# Reading a binder interface on ComFB, one change at a time

The target is the competence protein ComFB from bacteria; the sequence below may be one domain of it.

Target sequence: MSELQSVHNYYERPVFNHIQENYLNVGLTENQLADMACIALNRIAPRYIRHDIDMSFYMSSEEYQEIQTRVEKAVKKAFKKVKKLDGLERT

The site is built mostly from helices. At one end lie Arg13, Pro14, Asn17 and Glu21, a largely polar stretch. Elsewhere come Asp52, Ile53, Met55, Ser56, Phe57 and Tyr58, then Met59 and Ser60 in a loop, then Ser61, Tyr64 and Gln68. Tyr10, in another loop, completes the surface. It offers greasy and aromatic patches, charged groups, and backbone that can hydrogen-bond.

The binder is a small protein of 94 residues that meets this site mainly with its strands.

Starting design: SLLNVEFIGEPQLERTKDFDYLSINAIVKGKNYLVLIIYDKKNPKKSQETLYSYEKQMPVGVIDLSPKDAKRYVLSDKEGLRAAKKMINDVLNR

Predicted starting complex, target first:
Amino acid sequence: MSELQSVHNYYERPVFNHIQENYLNVGLTENQLADMACIALNRIAPRYIRHDIDMSFYMSSEEYQEIQTRVEKAVKKAFKKVKKLDGLERT
Amino acid sequence: SLLNVEFIGEPQLERTKDFDYLSINAIVKGKNYLVLIIYDKKNPKKSQETLYSYEKQMPVGVIDLSPKDAKRYVLSDKEGLRAAKKMINDVLNR
Repeated sequence: MSELQSVHNYYERPVFNHIQENYLNVGLTENQLADMACIALNRIAPRYIRHDIDMSFYMSSEEYQEIQTRVEKAVKKAFKKVKKLDGLERT
Repeated sequence: SLLNVEFIGEPQLERTKDFDYLSINAIVKGKNYLVLIIYDKKNPKKSQETLYSYEKQMPVGVIDLSPKDAKRYVLSDKEGLRAAKKMINDVLNR
């Protein structure tokens, strides 16, 4: 199997997990949650890796905390955008 | 009170050019975790301990370690397991 298929943006799992943990009960469809993830990921400079564990060798505790905050803020802004678009579609 | 931590198998030491690290597998509340205790040989002050969640496919905790502590933990299974149990409780027992 090509090793290129293992390449992914580190922020995918933190964004998906944050949405699943904090936004499932906010009245959005699965499609809207996926749109929210896309918007959030596009607001964060990507960090490409092959294995999620590799970050453990390069990320200080301070960087870990900054990443969690960055994810939280990006998802919150994405939620506001998805809600705004939902309002426009309903009108 | 402290979490029930079930360590699976023996700690595994790996030595590379840049790192000496100890891998410890644990089950907590039926979920699998990996503790990595890392002595950074190139920049020892960046040594650290990381708790990785297989369920979430991401780190869920990182703490910085002094070079002395990191080196001690990676070279002693007993010390490494003690450090891992403390980290698991600090991160997951909140």

In the starting design, the binder's Phe19, Tyr21 and Ile38 gather around the target's Phe57. Tyr52 rests against Asp52 and Ile53, while Lys56 pairs its charge with Glu21. Strand 5, from Gln57 to Asp64, runs along much of the rest of the site.

Every structure and every outcome here is computed, not measured: the effects are what a structure prediction model expects, and real binding may differ. Each candidate below changes the working design, meaning the best one so far, and replaces it only if it is predicted to bind better.

## 1. Isoleucine in place of Pro59

Pro59 sits in strand 5 of the binder, against the target's Tyr10 and Met59. This candidate makes one change, isoleucine in place of Pro59.

The change is predicted to boost binding, by a plain margin, and it is carried forward. Ile59 keeps Met59, gives up Tyr10, and gains Met55 and Tyr64. Nearby, the binder's Leu36 now meets Ile53 and Thr50 hydrogen-bonds with Ser56, though Tyr52 loses Asp52. A likely reason is that isoleucine's branched, greasy side chain suits the hydrophobic surface of Met55, Met59 and Tyr64.

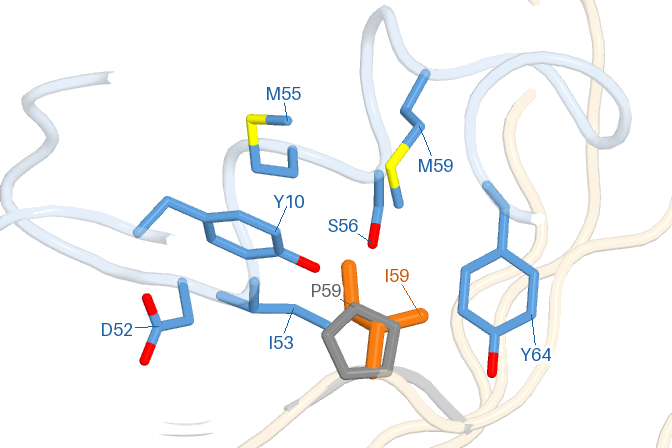
Isoleucine in place of the binder's Pro59, with the old side chain in gray, the new one in orange, and the target's Tyr10, Asp52, Ile53, Met55, Ser56, Met59 and Tyr64 in blue. These views use one predicted model apiece and draw its polar contacts as dashes; some don't hold up in repeat predictions, and the text doesn't count them.

## 2. Lysine in place of Leu36, valine in place of Ile38

Both residues are in strand 3. In the working design Leu36 lies against the target's Ile53 and Phe57, and Ile38 against Ser56 and Phe57. The candidate puts lysine at 36 and valine at 38.

It comes out far behind in the prediction, so the working design stays as it was. Lys36 finds no lasting partner on the target, and Val38 touches only Met55. The surroundings shift too: Phe19 and Tyr21 lose Phe57, Tyr21 picks up Met55, Ile59 picks up Phe57, and Thr50 loses its hydrogen bond with Ser56. A charged lysine is probably a poor match for the greasy patch of Ile53 and Phe57, but the two changes came together and their shares can't be told apart.

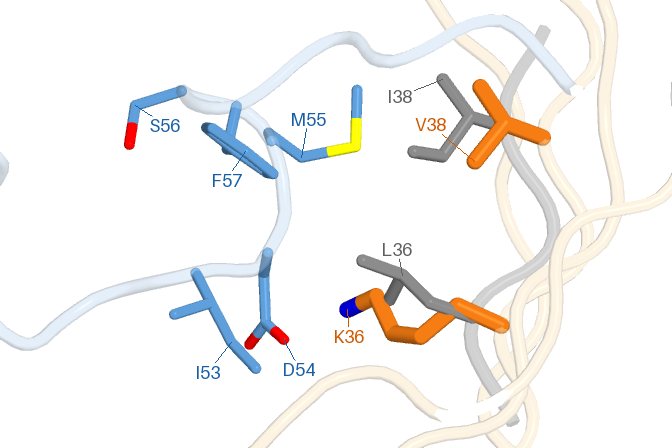
Lysine in place of Leu36 and valine in place of Ile38, near the target's Ile53, Asp54, Met55, Ser56 and Phe57.

## 3. Alanine in place of Leu34, isoleucine in place of Lys56

Leu34, in strand 3, rests on the target's Ile53. Lys56, in a loop, does more: its backbone hydrogen-bonds with Asn17, its side chain lies along that residue, and its charge pairs with Glu21. The candidate has alanine at 34 and isoleucine at 56.

This pair is predicted to diminish binding severely, and it is dropped. The model doesn't settle on a placement for the candidate, so no new contacts can be described. Isoleucine has no charge with which to answer Glu21, which may be part of the cost; the smaller alanine may contribute as well.

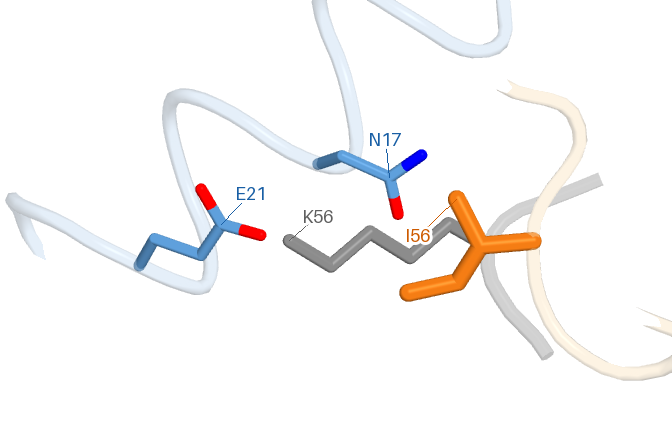
Isoleucine in place of Lys56, laid onto the earlier design's pose, with the target's Asn17 and Glu21.

## 4. Tyrosine in place of Phe19, lysine in place of Gln48

Phe19, in strand 2, stacks its greasy ring against the target's Phe57. Gln48, in strand 4, uses its side chain to hydrogen-bond with the backbone of Met59. Here tyrosine replaces the first and lysine the second.

The candidate is predicted to bind better, again by a plain margin, and both changes join the working design. Tyr19 still covers Phe57. Lys48 now hydrogen-bonds with the backbone of Ser56, Phe57 and Met59, and also lies against Met59. Ile59 gains Ser56, while Leu36 lets go of Ile53. Lysine's longer, charged side chain plausibly helps it engage more of this polar backbone, although the test doesn't show how much of the gain belongs to Tyr19.

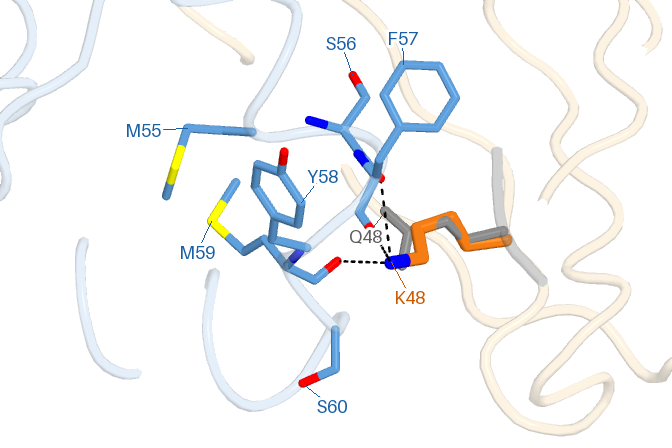
Lysine in place of Gln48, near the target's Met55, Ser56, Phe57, Tyr58, Met59 and Ser60.

## 5. Isoleucine in place of Val60, lysine in place of Leu81

Val60, in strand 5, hydrogen-bonds through its backbone with the target's Tyr64. Leu81, in the binder's second helix, has no lasting contact with the target. The candidate carries isoleucine at 60 and lysine at 81.

Predicted binding is about the same, and the working design is kept. Ile60 holds the same backbone bond, and Lys81 is as uninvolved as the leucine was. This fits simple expectations: a backbone bond need not depend on which greasy side chain is attached.

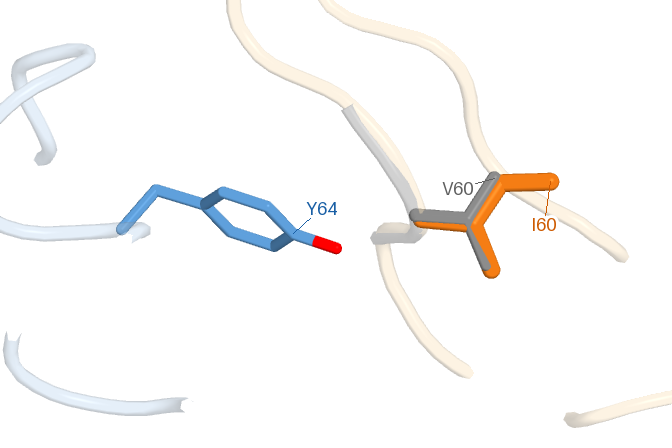
Isoleucine in place of Val60, near the target's Tyr64.

## 6. Aspartate in place of Tyr52, threonine in place of Ile59

Tyr52, in strand 4, lies on the target's Ile53. Ile59, the residue introduced in the first candidate, covers Met55, Ser56, Met59 and Tyr64. This candidate swaps in aspartate at 52 and threonine at 59.

It is predicted to bind far worse, and neither change is kept. No dependable placement emerges, so the new contacts remain unknown. Both replacements are more polar and offer less greasy surface, which probably suits Ile53 and the methionines poorly. Which change does more harm is left open.

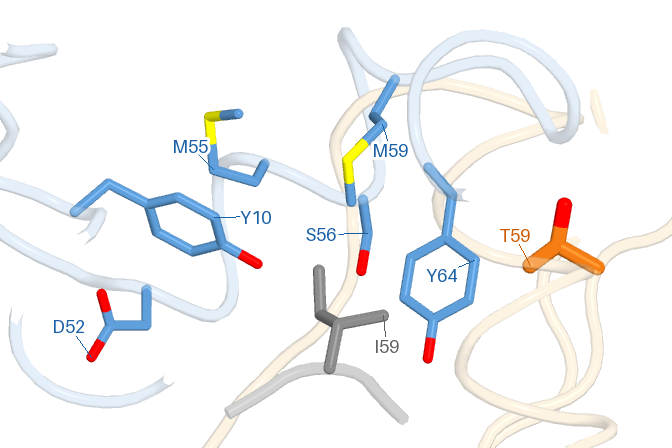
Threonine in place of Ile59, laid onto the earlier design's pose, with the target's Tyr10, Asp52, Met55, Ser56, Met59 and Tyr64.

## 7. Glutamate in place of Tyr21, asparagine in place of Gln57

Tyr21, in strand 2, sets its ring against the target's Phe57. Gln57, at the start of strand 5, lies along Arg13. The changes are glutamate at 21 and asparagine at 57.

The candidate comes out behind in the prediction, plainly though not drastically, and is set aside. The binder's new Glu21 only grazes Phe57, whereas Asn57 stays beside Arg13. Leu36 also loses Phe57, and the backbone bond from Lys56 to Asn17 disappears. A charged side chain is likely a weak substitute for an aromatic ring against Phe57, but the shorter asparagine can't be cleared of blame.

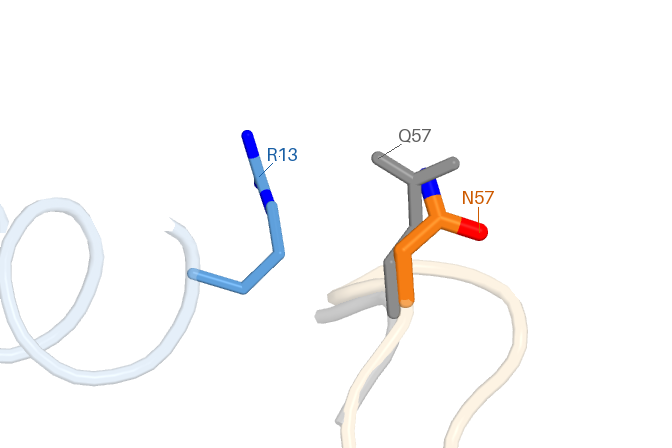
Asparagine in place of Gln57, near the target's Arg13.

## 8. Threonine in place of Ile8

Ile8 is in a loop of the binder and makes no lasting contact with the target. The only change is threonine at this position.

The prediction shows no real difference, and the working design continues unaltered. Thr8 is equally uninvolved. With no target residue near either side chain, a small effect is what one would expect.

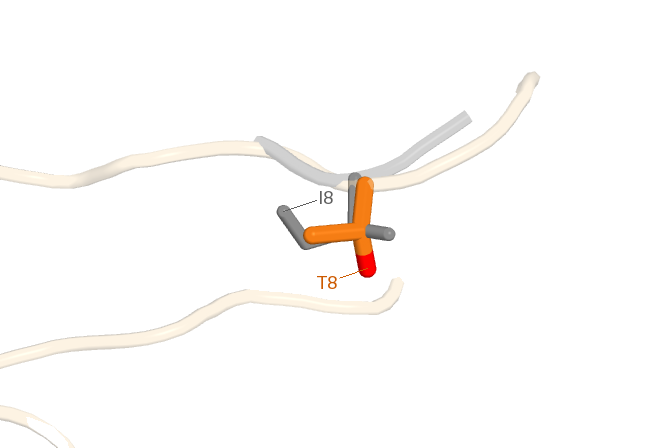
Threonine in place of Ile8, where no target residue is close enough to be drawn.

## 9. Alanine in place of Ile63

Ile63 is in strand 5, yet it has no lasting contact with the target, unlike Val62 and Asp64 on either side. Alanine takes its place.

The candidate is predicted to bind about as well as the working design, which stays. Ala63 brushes Ser61 at most, and the backbone bond between Lys56 and Asn17 is lost. The near-tie is easiest to read as a sign that this side chain contributes little to the interface.

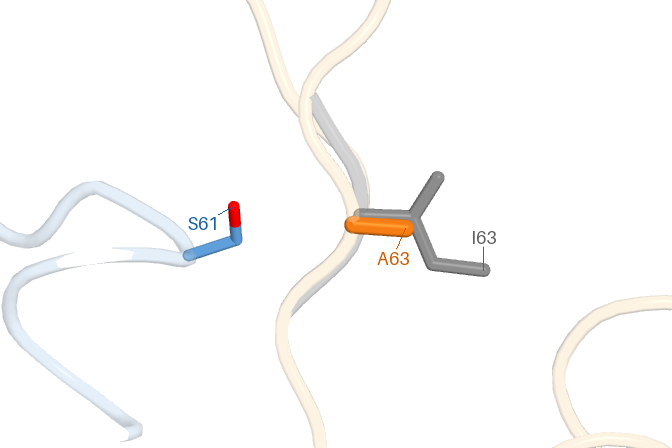
Alanine in place of Ile63, near the target's Ser61.

## 10. Glutamate in place of Gln57, aspartate in place of Ile59

Gln57 lies along the target's Arg13, and Ile59 covers Met55, Ser56, Met59 and Tyr64. Both receive acidic replacements: glutamate at 57, aspartate at 59.

Together they are predicted to diminish binding, by a plain amount, and the working design stands. Glu57 does form a salt bridge with Arg13, but it also brings its negative charge close to the target's Asp52. Asp59 hydrogen-bonds with Ser56, touches Met59, and bonds through its backbone with Tyr64; the contact with Met55 is gone. Elsewhere Leu36 gains Ile53, Lys48 loses the Met59 backbone, and Met58 loses Arg13. The new polar contacts may not repay the lost greasy ones, though the pair doesn't reveal each change's share.

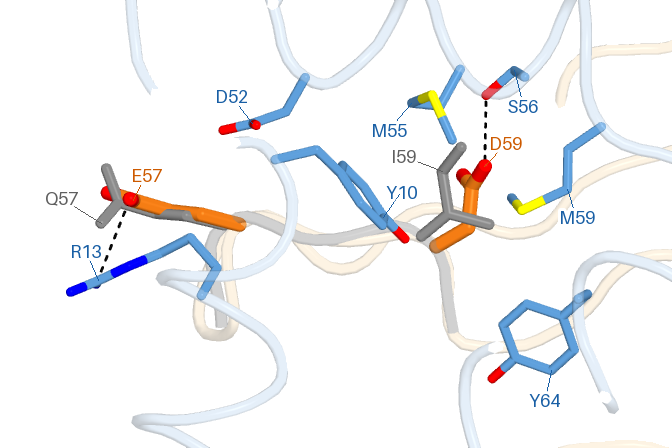
Glutamate in place of Gln57 and aspartate in place of Ile59, near the target's Tyr10, Arg13, Asp52, Met55, Ser56, Met59 and Tyr64.

## 11. Tyrosine in place of Thr50, glutamine in place of Val62

Thr50, in strand 4, both touches and hydrogen-bonds with the target's Ser56. Val62, in strand 5, sits against Ser60, Ser61 and Tyr64. The candidate places tyrosine at 50 and glutamine at 62.

Predicted binding falls a long way, and both changes are discarded. The model gives no trustworthy arrangement to inspect. Tyrosine is much bulkier than threonine and may not fit beside Ser56, while glutamine trades a greasy side chain for a polar one; either could matter.

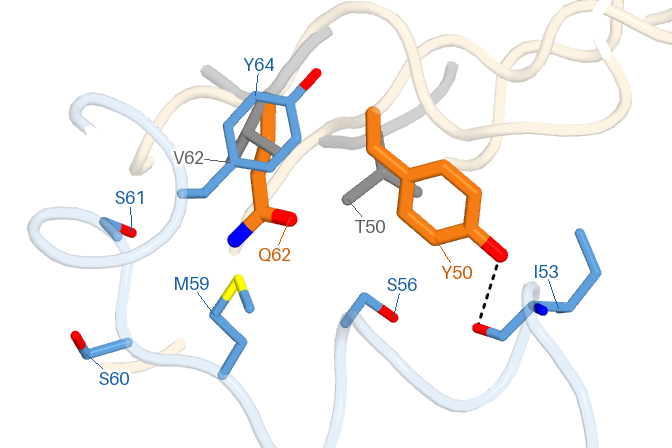
Tyrosine in place of Thr50 and glutamine in place of Val62, near the target's Ile53, Ser56, Met59, Ser60, Ser61 and Tyr64.

## 12. Serine in place of Thr50

Thr50 is taken up again, this time alone. It touches the target's Ser56 and shares a hydrogen bond with it; serine is the replacement.

This candidate is neither ahead nor behind to any meaningful degree, so the working design remains. Ser50 keeps the hydrogen bond but not the wider contact, and Leu36 gains Ile53. Serine and threonine both carry a hydroxyl group, which probably explains why the swap is tolerated.

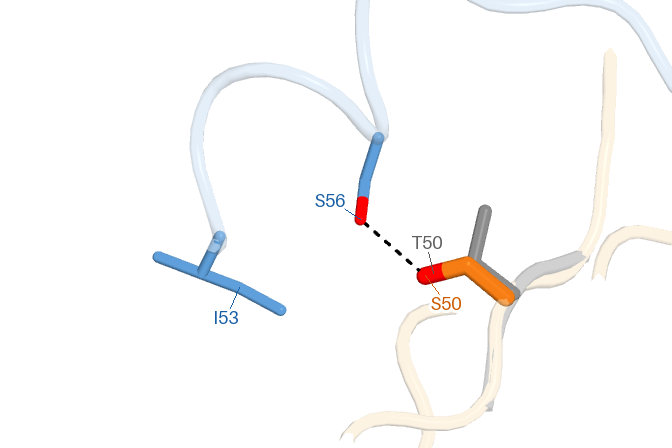
Serine in place of Thr50, near the target's Ile53 and Ser56.

## 13. Valine in place of Met58

Met58, in strand 5, reaches across the target's Arg13, Pro14 and Asn17. Valine, also greasy but shorter, replaces it.

The change is predicted to make binding worse, by a plain margin, and is not adopted. Val58 touches only Pro14, and the neighboring Lys56 no longer lies against Asn17. The shorter side chain probably can't cover the same ground.

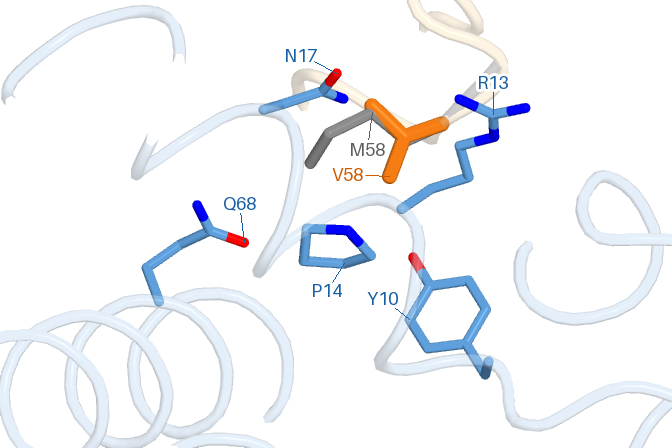
Valine in place of Met58, near the target's Tyr10, Arg13, Pro14, Asn17 and Gln68.

## 14. Serine in place of Gln57

Gln57 appears once more, now without a companion change. It lies along the target's Arg13, and serine takes its place.

The candidate is predicted to bind far worse, and Gln57 is retained. There is no reliable view of how Ser57 would sit. Serine is polar but much shorter, so it may offer Arg13 too little; that single contact hardly accounts for so large a drop.

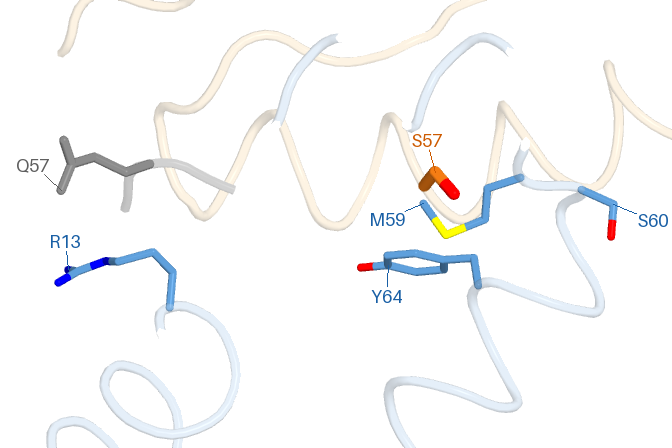
Serine in place of Gln57, laid onto the earlier design's pose, with the target's Arg13, Met59, Ser60 and Tyr64.

## 15. Phenylalanine in place of Met58

Met58 touches the target's Arg13, Pro14 and Asn17. Phenylalanine replaces it, keeping the greasy character but adding a rigid ring.

A large loss of binding is predicted, and the methionine stays. The predicted placement is too uncertain to show new contacts. One plausible reading is that the stiff, bulky ring can't adapt to this spot as a flexible methionine does.

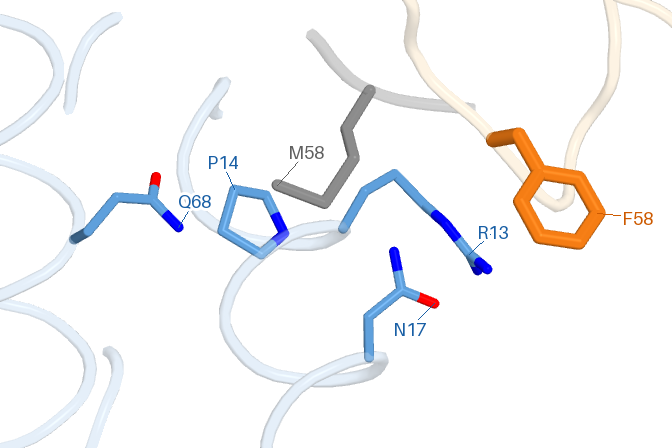
Phenylalanine in place of Met58, laid onto the earlier design's pose, with the target's Arg13, Pro14, Asn17 and Gln68.

## 16. Tyrosine in place of Leu34

Leu34, in strand 3, rests on the target's Ile53. Tyrosine, larger and aromatic, is tried on its own here.

The prediction puts this candidate level with the working design, which is therefore unchanged. Tyr34 still covers Ile53, while Lys48 loses its bond with the backbone of Met59. Tyrosine's ring can supply greasy surface much as leucine does, which may be why little changes.

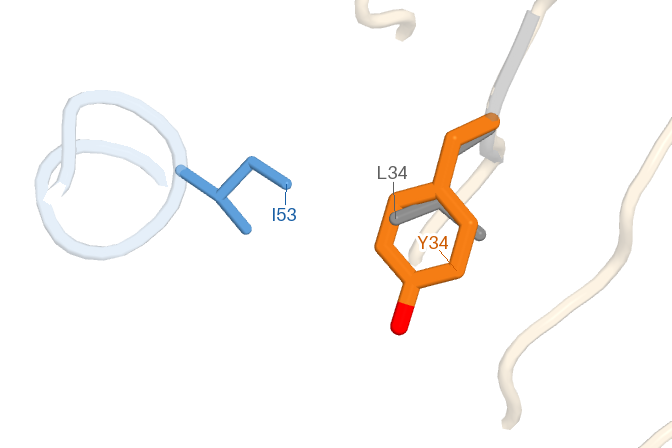
Tyrosine in place of Leu34, near the target's Ile53.

## 17. Leucine in place of Tyr52

Tyr52, in strand 4, lies against the target's Ile53. Leucine replaces it: still greasy, but with neither ring nor hydroxyl.

The candidate falls far behind in the prediction, and Tyr52 is kept. Its placement is unresolved, so any new contacts are unknown. Greasiness alone seems not to be enough here; the size or aromatic character of tyrosine may be needed.

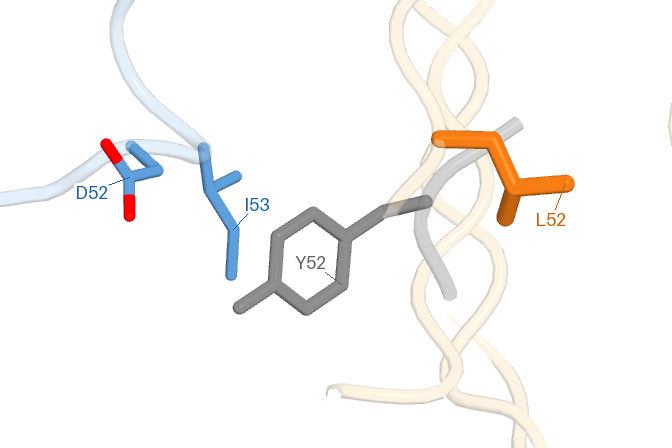
Leucine in place of Tyr52, laid onto the earlier design's pose, with the target's Asp52 and Ile53.

## 18. Leucine in place of Gln57

At position 57, beside the target's Arg13, leucine now stands in for glutamine. The two are similar in size, but leucine can't hydrogen-bond through its side chain.

Binding is predicted to be much worse, and the change is rejected. Again the model reaches no firm placement. The loss of polarity next to a charged arginine is a reasonable suspect.

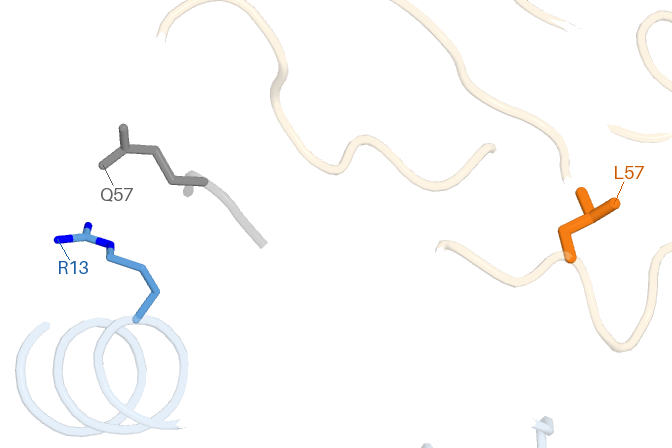
Leucine in place of Gln57, laid onto the earlier design's pose, with the target's Arg13.

## 19. Isoleucine in place of Tyr52

The last candidate returns to Tyr52 and its contact with the target's Ile53, substituting isoleucine, a branched greasy residue.

It too is predicted to diminish binding greatly, leaving the working design as it stands. With no dependable placement, the contacts can't say why. As with leucine, the missing aromatic ring is the likeliest explanation.

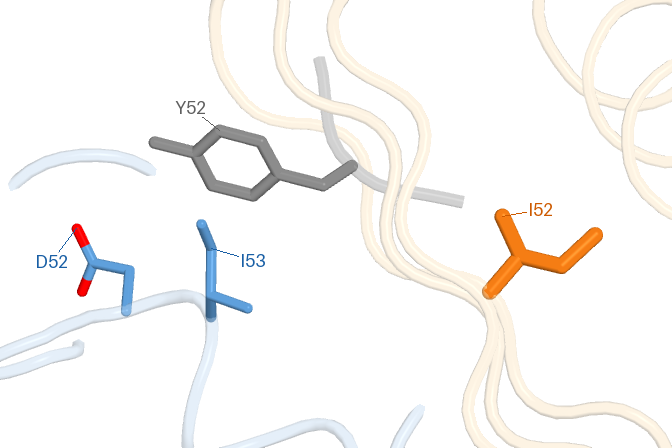
Isoleucine in place of Tyr52, laid onto the earlier design's pose, with the target's Asp52 and Ile53.

## The final design

The overall best is the design from the fourth candidate, which carries isoleucine in place of Pro59, tyrosine in place of Phe19 and lysine in place of Gln48. It is predicted to bind far better than the starting design, and the model is confident of its interface.

Final design: SLLNVEFIGEPQLERTKDYDYLSINAIVKGKNYLVLIIYDKKNPKKSKETLYSYEKQMIVGVIDLSPKDAKRYVLSDKEGLRAAKKMINDVLNR

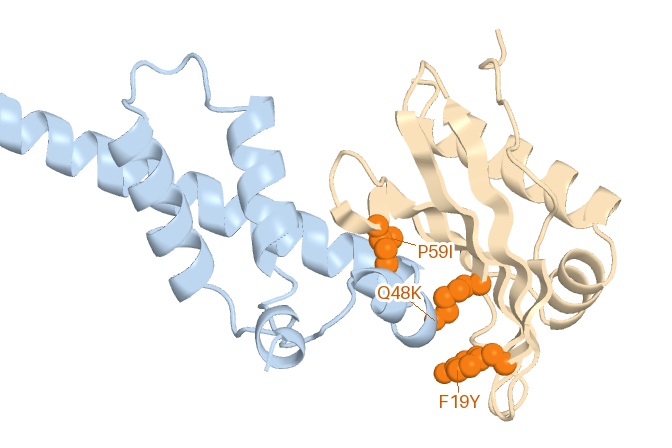
The whole final complex, with the target in pale blue, the binder in pale orange, and the side chains that differ from the start as orange spheres.

## What this target wants from a binder

The predictions favor a greasy residue at binder position 59, facing the target's Met55, Met59 and Tyr64. Isoleucine beats proline there on its own; threonine and aspartate appear only in losing pairs, so the case against them is softer. Position 52, against Ile53, favors tyrosine: leucine and isoleucine each fail alone, and no other aromatic residue is tried.

Near Arg13, Pro14 and Asn17, the predictions favor keeping Gln57 and Met58. Position 57 seems to need both length and polarity, since serine and leucine each cost a great deal. Adding a negative charge there isn't clearly useful, because glutamate is tested only alongside another change. Position 58 favors a long, flexible, greasy side chain over short valine or rigid phenylalanine.

Around Phe57, aromatic residues at 19 and 21 and greasy ones at 36 and 38 fit the predicted contacts, and charge at 21 or 36 looks risky, though only paired changes test it. Lysine at 48 is a promising partner for the exposed backbone of Ser56, Phe57 and Met59, with credit shared with Tyr19. At 50, a small hydroxyl residue is enough; bulky tyrosine is doubtful. Position 34 accepts leucine or tyrosine.

Lys56, opposite Glu21, and Val62, beside Tyr64, are best kept, on evidence that again comes from pairs. Asp64, which bonds with Ser61, is never tested. Positions 8 and 63 tolerate change, and 60 and 81 appear to as well, so they offer room to adjust other properties but little predicted gain in binding.